# Side-chain swaps in a minibinder for FliG

The target is the flagellar motor switch protein FliG from Rhodobacterales.

Target sequence: MQLVEGTGATPPSASDIRRRKAAIIVQIALSKGQRLPLERLPESSQIALTREISRLRMVDRETLEQVAEEFSGLLSQVALSAPPNMDAVLEMLDGHISPTAAAVLREENARLSGADPWPRVLVLSAEELRPIMETESTEVCAVVLSKLPVSKAAKLLGLLPGERARRITYAVSRTQSVTPAAVHRIGSALAETYGRAAPTAFPEKAGRRLGEILNSSQAATRDEVLESLEQEDPQFAEEVRKAIFTFADLPNRIHKEDVAKIIRVVDGVDLTAALSSAMAAGGDEQLAADYVLDHISQRMASQLRDEIEERGRVKNSVAEAAKSRMIAAIREAADSGEFSLLSDDDEED

Starting binder: PSKEELEEIAQSIEEEFERLAKELKEVKDKEGEMDPKEYLRRVSSYLLQMFGLIIAYYVLVEYGFDDGDSEEEYEGYPDRLRRMLARFIRSL

Predicted structure:
């Protein structure tokens, strides 16, 4: 007898679907040893819930993950109207929802906050939030603390003088009288004064992405784009400029102790072509090539010098492509955490 | 169950949640005055009870209304659940 084959069967209503999902959540909580005060519910609800649980004899992993994702979606809608403690809620539910469901919920929360001013404030680090906490009224500060994840709120309080921190903490107990409209107005004012730009379809790494694109462009094109961008958005232009990273920049961007790691991540053919071209070009490119050769083992440096000599002259188009692939490999390794790139503001001591 | 019965139960759950939240605050205020193992046991017990009430509230809402009920009556409860959840998070 087939489970889906029934004459006259009515499809599940929206209420039936929601009730089944709630029953799955209850079963998961009970299976993990959570005591639930279900006796507080109407007796008819307890009976209906028990019947629905008895029908869940075969709950496979895919069904559990789907229900967990849907439950996380419900919490997201509720939490988006609530304080910014979504990460704390997701941590508390860890082990009760799948990692996939948690990731979907975090992404959905970020998208739905686009019109809300608070994400622009709450993305700030504790150090960046400190001026707000020192300058604004204790009532505004209490609203800020009420919006932050607990770990961030605790770190922020630790940065403040003890008397200030105590007054703000006391004011948190009085935030229950603050209207949602007042909370929104406070968030808007703080975002305008201190906040980062509103979330967009492209992440806050837009300057890095554009810098990577410009690294592959001719110098004239790169300079023209940067000049135009400087006129329209000097702060973003600076972010883009810091993200630009050419072969000639190697001495200024790579710590001498990290140079040996470059040899491991860069293709040997590209490395040889780039070094050969740079040594022939002279100037800053030759200095960058010398920097690489001077900060690796003498055995490897001697081997590379022999390979460069054997290869001979390299066409400019081949060399520029090799340099571009070399820089891309270095950036990828830095993004994975193998080393950190130095910026214009950093000085090697 | 009648809508009045649902509201009475919802209020009862909310009141118990608030009572537990106040008691948890009192325990946290006395952290330095008790054994660390006993402190952790009490805090954990309160947090688990409060979370259980949140789940019970969720079940109350989903099993107390059907497709024929007023949207206005149903829509009020998600905001109340949200406030309980926000209070719980602040208690962490």
């Amino acid at each position: 007898m087939q489970l889906v084959e029934g004459t006259g069967a009515t499809p599940p209503s929206a209420s039936d679907i929601r009730r089944r999902k709630a029953a799955i959540i209850v079963q998961i909580a009970l299976s993990k040893g959570q005591r639930l005060p279900l006796e507080r519910l109407p007796e008819s609800s307890q009976i209906a819930l028990t019947r629905e649980i008895s029908r869940l004899r075969m709950v496979d992993r895919e069904t559990l993950e789907q229900v967990a994702e849907e439950f996380s979606g419900l919490l997201s809608q509720v939490a988006l109207s609530a304080p910014p403690n979504m990460d704390a809620v997701l941590e508390m539910l860890d082990g009760h929802i799948s990692p996939t469901a948690a990731a979907v919920l975090r992404e959905e929360n970020a998208r739905l906050s686009g019109a809300d001013p608070w994400p622009r404030v709450l993305v700030l680090s504790a150090e960046e939030l400190r001026p707000i906490m020192e300058t604004e009224s204790t009532e505004v500060c209490a609203v800020v603390l009420s919006k932050l994840p607990v770990s961030k709120a605790a770190k922020l309080l630790g940065l403040l003088p003890g008397e200030r921190a105590r007054r703000i903490t006391y004011a948190v107990s009085r935030t229950q009288s603050v209207t949602p409209a007042a909370v929104h107005r406070i968030g808007s004012a703080l975002a305008e004064t201190y906040g980062r730009a509103a979330p967009t379809a492209f992440p806050e790494k837009a300057g890095r992405r554009l810098g990577e694109i410009l690294n592959s462009s001719q110098a004239a094109t790169r300079d023209e784009v940067l000049e135009s961008l400087e006129q329209e958005d000097p702060q973003f232009a600076e972010e883009v400029r810091k993200a630009i990273f050419t072969f000639a920049d190697l001495p200024n961007r790579i710590h001498k102790e990290d140079v040996a790691k470059i040899i491991r991540v860069v293709d040997g053919v590209d490395l040889t072509a780039a070094l050969s071209s740079a040594m022939a070009a002279g100037g800053d490119e030759q200095l960058a090539a010398d920097y690489v050769l001077d900060h690796i083992s003498q055995r490897m440096a001697s081997q590379l010098r022999d390979e460069i000599e054997e290869r001979g002259r390299v066409k400019n188009s081949v060399a520029e492509a090799a340099k571009s692939r070399m820089i891309a490999a270095i950036r990828e390794a830095a993004d994975s955490g193998e080393f950190s790139l130095l910026s214009d503001d950093d000085e090697e001591d | 169950p009648s809508k009045e019965e649902l509201e009475e139960i919802a209020q009862s759950i909310e009141e118990e949640f608030e009572r537990l939240a106040k008691e948890l605050k009192e325990v946290k205020d006395k952290e330095g005055e008790m054994d660390p193992k006993e402190y952790l046991r009490r805090v954990s017990s309160y947090l688990l009870q409060m979370f259980g009430l949140i789940i019970a509230y969720y079940v109350l809402v989903e099993y107390g209304f059907d497709d024929g009920d007023s949207e206005e009556e149903y829509e009020g409860y998600p905001d109340r659940l949200r406030r309980m959840l926000a209070r719980f998070i602040r208690s962490l």

All structures and binding effects described here come from computation rather than experiment.

## Mutant 1

Problem: The binder's Leu85, in helix 3, has no lasting contact with FliG. What does tyrosine in its place do?

Solution: The swap is predicted to be strongly beneficial, and this mutant becomes the baseline. Tyr85 lies against FliG's Leu75 and Ala82. The binder repositions, bringing its Leu81 and Arg82 onto target Leu75 and Leu74, respectively. The larger ring probably helps seat helix 3.

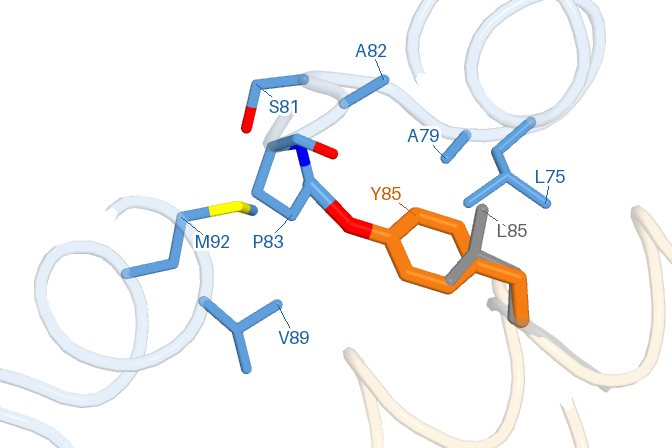
Tyrosine (orange) in place of Leu85 (gray), with target residues including Leu75, Ala82 and Val89 in blue. Only one of the repeated predictions is pictured each time, with dashes for its possible hydrogen bonds; some don't hold up in repeat predictions, and the text doesn't count them.

## Mutant 2

Problem: In binder helix 2, Ala56 touches target Pro37, and Val59 meets target Leu41 and Leu49. What follows from methionine in place of Ala56 and serine in place of Val59?

Solution: The pair is predicted to be deleterious, so the baseline stands. Met56 reaches FliG's Leu36, Pro37, Leu38 and Leu41, while Ser59 only grazes its Val26 and Leu41. Polar serine may suit this greasy patch poorly, or methionine may crowd it.

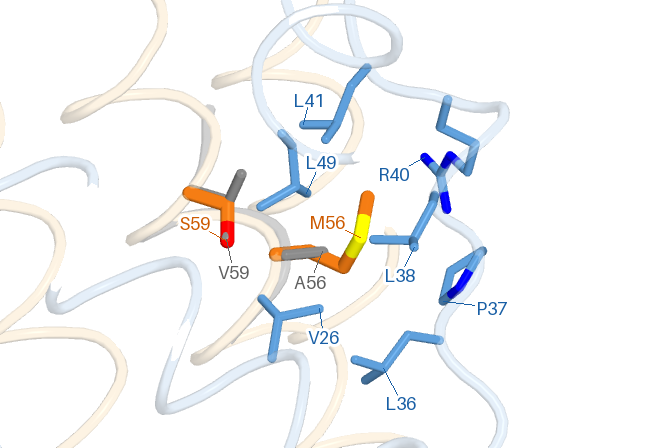
Methionine and serine in place of Ala56 and Val59, with FliG's Pro37, Leu41 and Leu49.

## Mutant 3

Problem: Binder Leu6, in helix 1, lacks stable target contacts. Arg82, in helix 3, touches FliG's Leu74, Leu75, Gln77 and Val78, hydrogen-bonding to Gln77 and the Leu74 backbone. How do alanine in place of Leu6 and lysine in place of Arg82 fare?

Solution: Together they are predicted to be deleterious, and neither is kept. Lys82 retains the Gln77 bond but loses the backbone bond, and the binder shifts. Lysine may be unable to bridge both partners, though the alanine could also contribute.

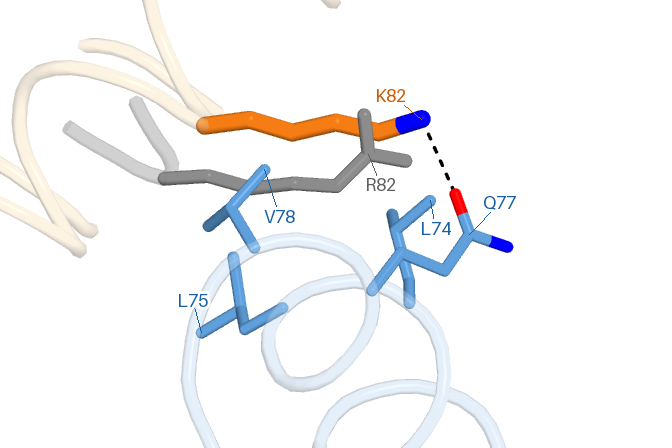
Lysine in place of Arg82, with target Leu74, Leu75, Gln77 and Val78.

## Mutant 4

Problem: In binder helix 2, Leu40 touches FliG's Ala101 and Val104, while Leu48 touches its Met86 and makes a backbone hydrogen bond to its Gln34. What about alanine in place of Leu40 with arginine in place of Leu48?

Solution: This combination is predicted to be beneficial, and both swaps join the baseline. Ala40 has no persistent contact, while Arg48 keeps the Gln34 bond and adds one to the backbone of target Gly33. That bond may help, but neither swap is tested alone.

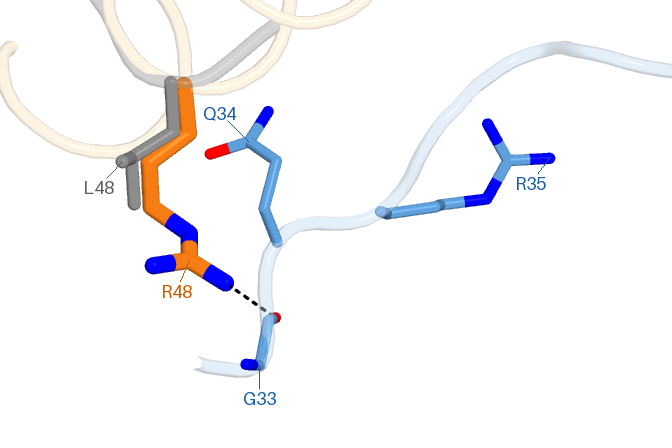
Arginine in place of Leu48, beside target Gly33, Gln34 and Arg35.

## Mutant 5

Problem: Glu16, in binder helix 1, rests against target Arg40. Does aspartate in its place matter?

Solution: The predicted effect is neutral, and Glu16 stays. Asp16 forms a salt bridge with Arg40, but exposed charge pairs often yield little because water competes for both partners.

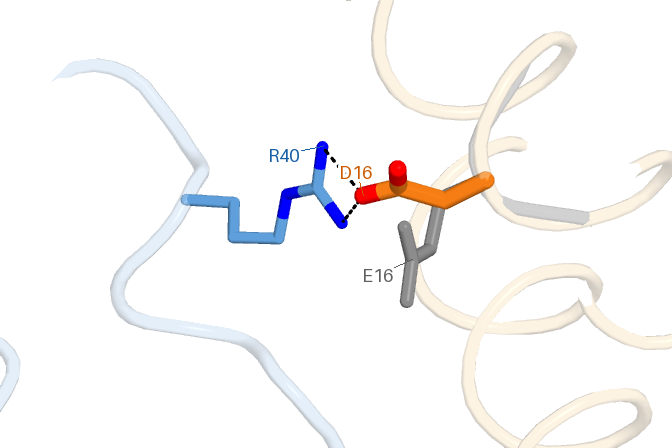
Aspartate in place of Glu16, next to target Arg40.

## Mutant 6

Problem: Binder Tyr58, in helix 2, contacts FliG's Ala22, Ile25, Phe71 and Leu74. Ser70, in a binder loop, has no regular partner. What happens with tryptophan in place of Tyr58 and aspartate in place of Ser70?

Solution: Predicted to be deleterious, the mutant is set aside. Trp58 keeps only Ala22 and Phe71, and Asp70 gains no contact. The bulkier ring may fit less well, although an effect of the added charge cannot be excluded.

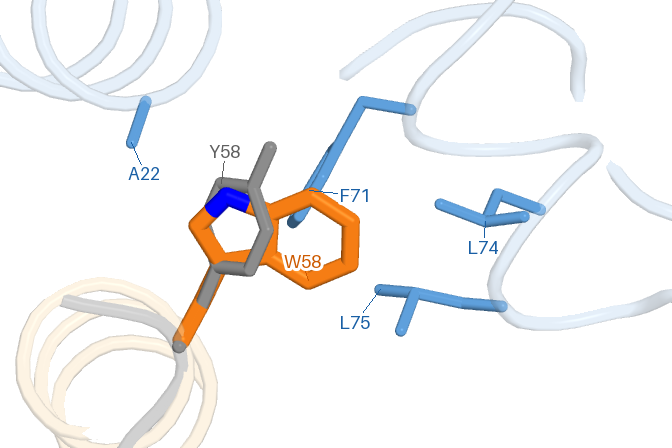
Tryptophan in place of Tyr58, among target Ala22, Phe71, Leu74 and Leu75.

## Mutant 7

Problem: Gly52, in binder helix 2, just brushes the target loop from Gln34 to Pro37. What does isoleucine in its place do?

Solution: It is predicted to be strongly deleterious, so glycine remains. Ile52 presses on FliG's Gln34, Leu36 and Pro37, but binder Glu16, Arg48 and Leu53 each lose a contact. The branched side chain probably props the helix away from the loop.

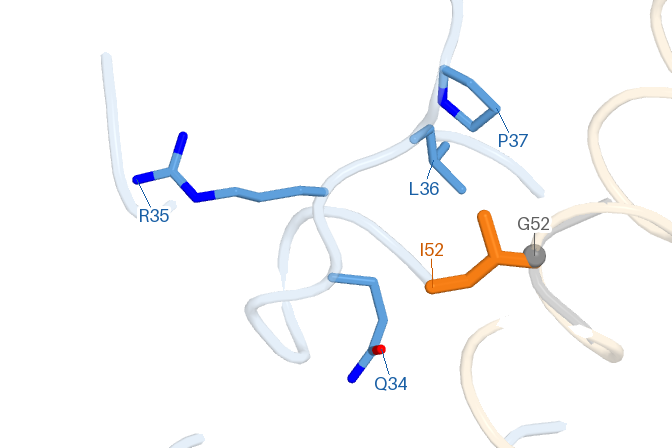
Isoleucine in place of Gly52, facing target Gln34 through Pro37.

## Mutant 8

Problem: Glu75, in binder helix 3, does not consistently touch FliG. How does arginine in its place fare?

Solution: The charge reversal is predicted to be neutral and is not adopted. Arg75 likewise finds no partner, which probably explains the indifference.

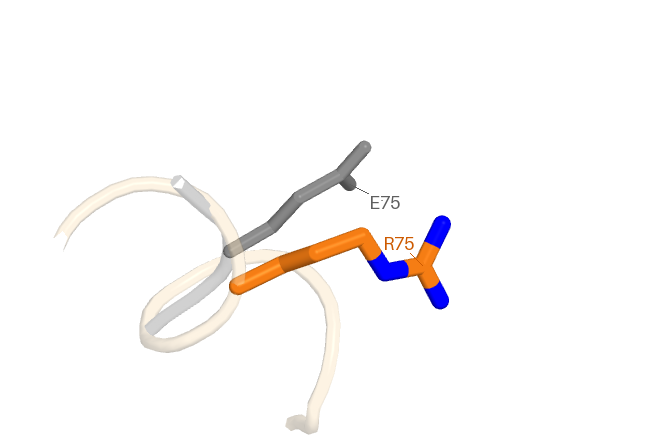
Arginine in place of Glu75, with no target residue near enough to show.

## Mutant 9

Problem: Pro1, at the binder's tip, sits against target Pro42. What follows from alanine in its place?

Solution: The swap is predicted to be deleterious, and proline is retained. Ala1 still touches Pro42, but the binder moves, gaining some contacts while its Asp67 and Leu81 lose theirs with target Ser15 and Leu75. The local contact does not explain this result.

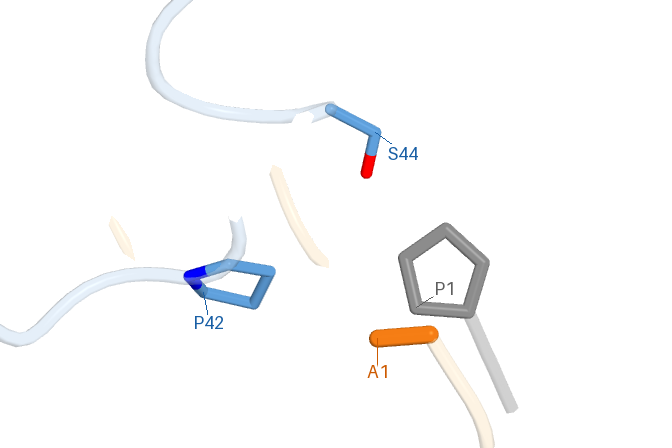
Alanine in place of Pro1, near target Pro42 and Ser44.

## Mutant 10

Problem: Asp66, in a binder loop, lightly touches target Ser15 and Arg19. What about glycine in its place?

Solution: Glycine is predicted to be deleterious, leaving the baseline unchanged. Its backbone bonds to Ser15, but the binder shifts and its Glu62 and Phe65 lose backbone hydrogen bonds to Arg19. A more flexible loop may hold that network less well.

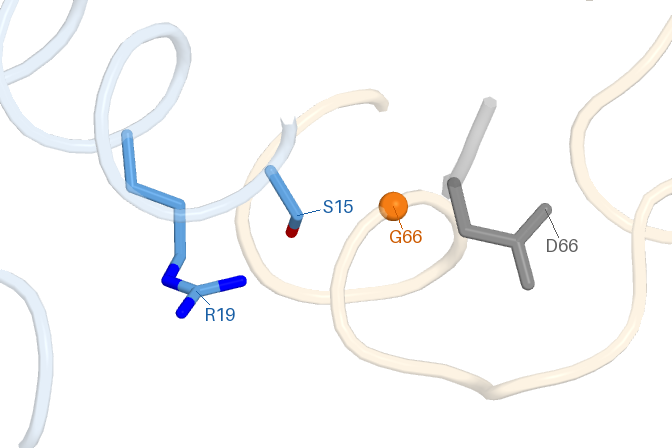
Glycine in place of Asp66, with target Ser15 and Arg19.

## Mutant 11

Problem: Ala56, in binder helix 2, contacts target Pro37. What does threonine in its place change?

Solution: The result is predicted to be neutral, so alanine stays. Thr56 touches both Pro37 and Leu41 of FliG, suggesting room for a slightly larger side chain but little reward.

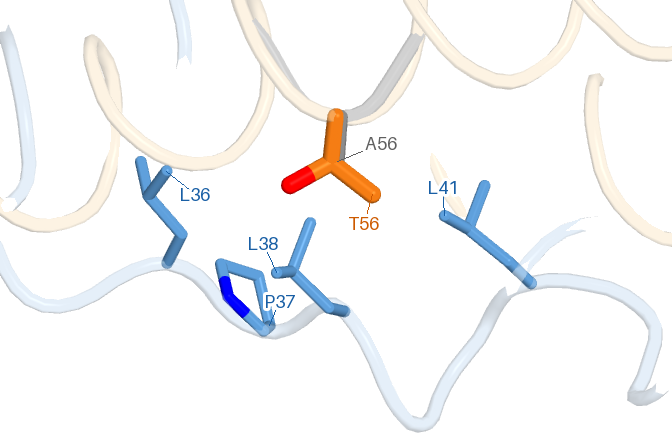
Threonine in place of Ala56, beside target Leu36, Pro37, Leu38 and Leu41.

## Mutant 12

Problem: Pro78, in binder helix 3, makes no sustained target contact. How does methionine in its place fare?

Solution: Methionine is predicted to be beneficial and enters the baseline. It reaches target Leu74, while binder Glu5 and Leu53 gain contacts with target Pro42 and Arg40, respectively. Added nonpolar contact is a likely reason, and removing proline may also steady the helix.

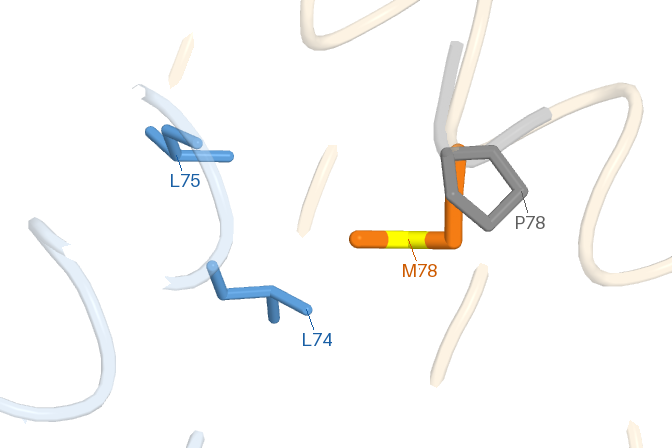
Methionine in place of Pro78, with target Leu74 and Leu75.

## Mutant 13

Problem: Phe51, in binder helix 2, leans on target Met86 and Val89. What happens with leucine in its place?

Solution: The predicted effect is deleterious, and Phe51 is kept. Leu51 touches target Gln34 instead, and binder Phe88 loses target Leu93. Leucine seems too small to span this hydrophobic patch.

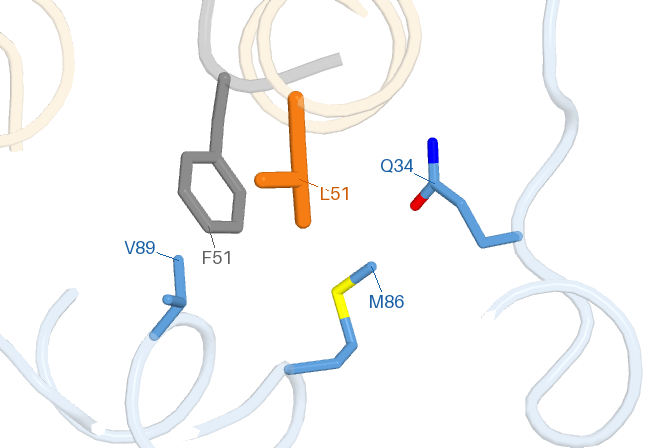
Leucine in place of Phe51, with target Gln34, Met86 and Val89.

## Mutant 14

Problem: Binder Glu16, in helix 1, lies against target Arg40. What does isoleucine in its place do?

Solution: This swap is predicted to be neutral and is not carried forward. Ile16 still meets Arg40, although binder Ser12 and Leu53 lose contact with it. As glutamate, aspartate and isoleucine fare alike, charge here appears dispensable.

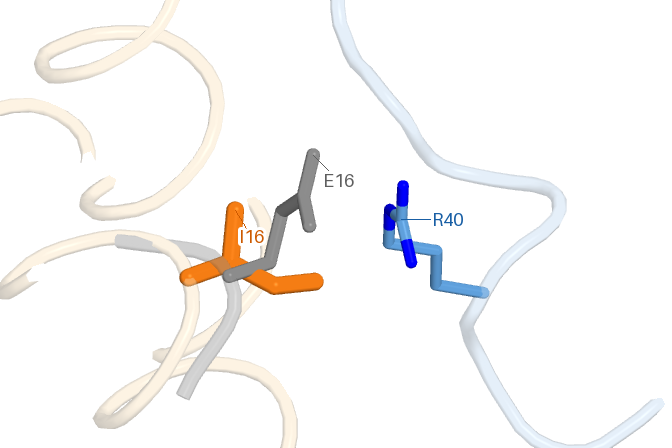
Isoleucine in place of Glu16, beside target Arg40.

## What FliG wants from a binder

The best design is mutant 12, predicted to bind far better than the start. It carries alanine in place of Leu40, arginine in place of Leu48, methionine in place of Pro78 and tyrosine in place of Leu85.

Final binder: PSKEELEEIAQSIEEEFERLAKELKEVKDKEGEMDPKEYARRVSSYLRQMFGLIIAYYVLVEYGFDDGDSEEEYEGYMDRLRRMYARFIRSL

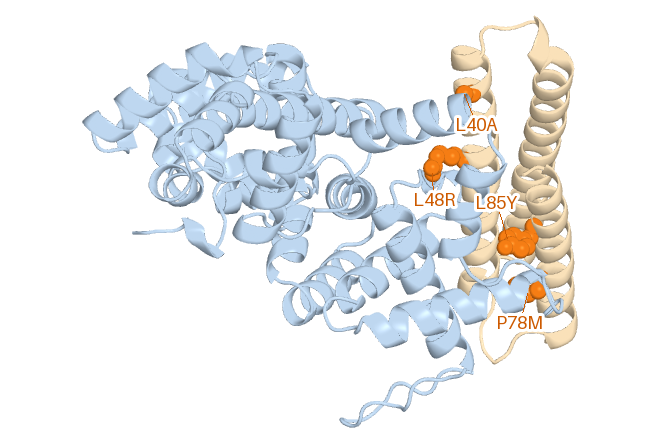
The final complex, with FliG pale blue, the binder pale orange and side chains that differ from the start as orange spheres.

On binder helix 3, the predictions favor large side chains that reach FliG's Leu74 and Leu75, above all tyrosine at 85, then methionine at 78. Paired swaps suggest, less firmly, hydrogen-bonding arginines at binder positions 82 and 48, the latter alongside Ala40.

On helix 2, they favor an aromatic ring at 51 against target Met86 and Val89, glycine at 52 beside the target loop, and a small residue at 56. Binder Tyr58 and nonpolar Val59 also seem worth keeping, though neither is varied alone. Binder Glu62, Tyr63 and Phe65 engage target Arg18 and Arg19 in the model.

The predictions disfavor bulk at binder position 52, glycine at 66 and alanine at 1, while the charge changes at 16 and 75 make little difference. A new contact is not expected to help if it costs established ones of greater value.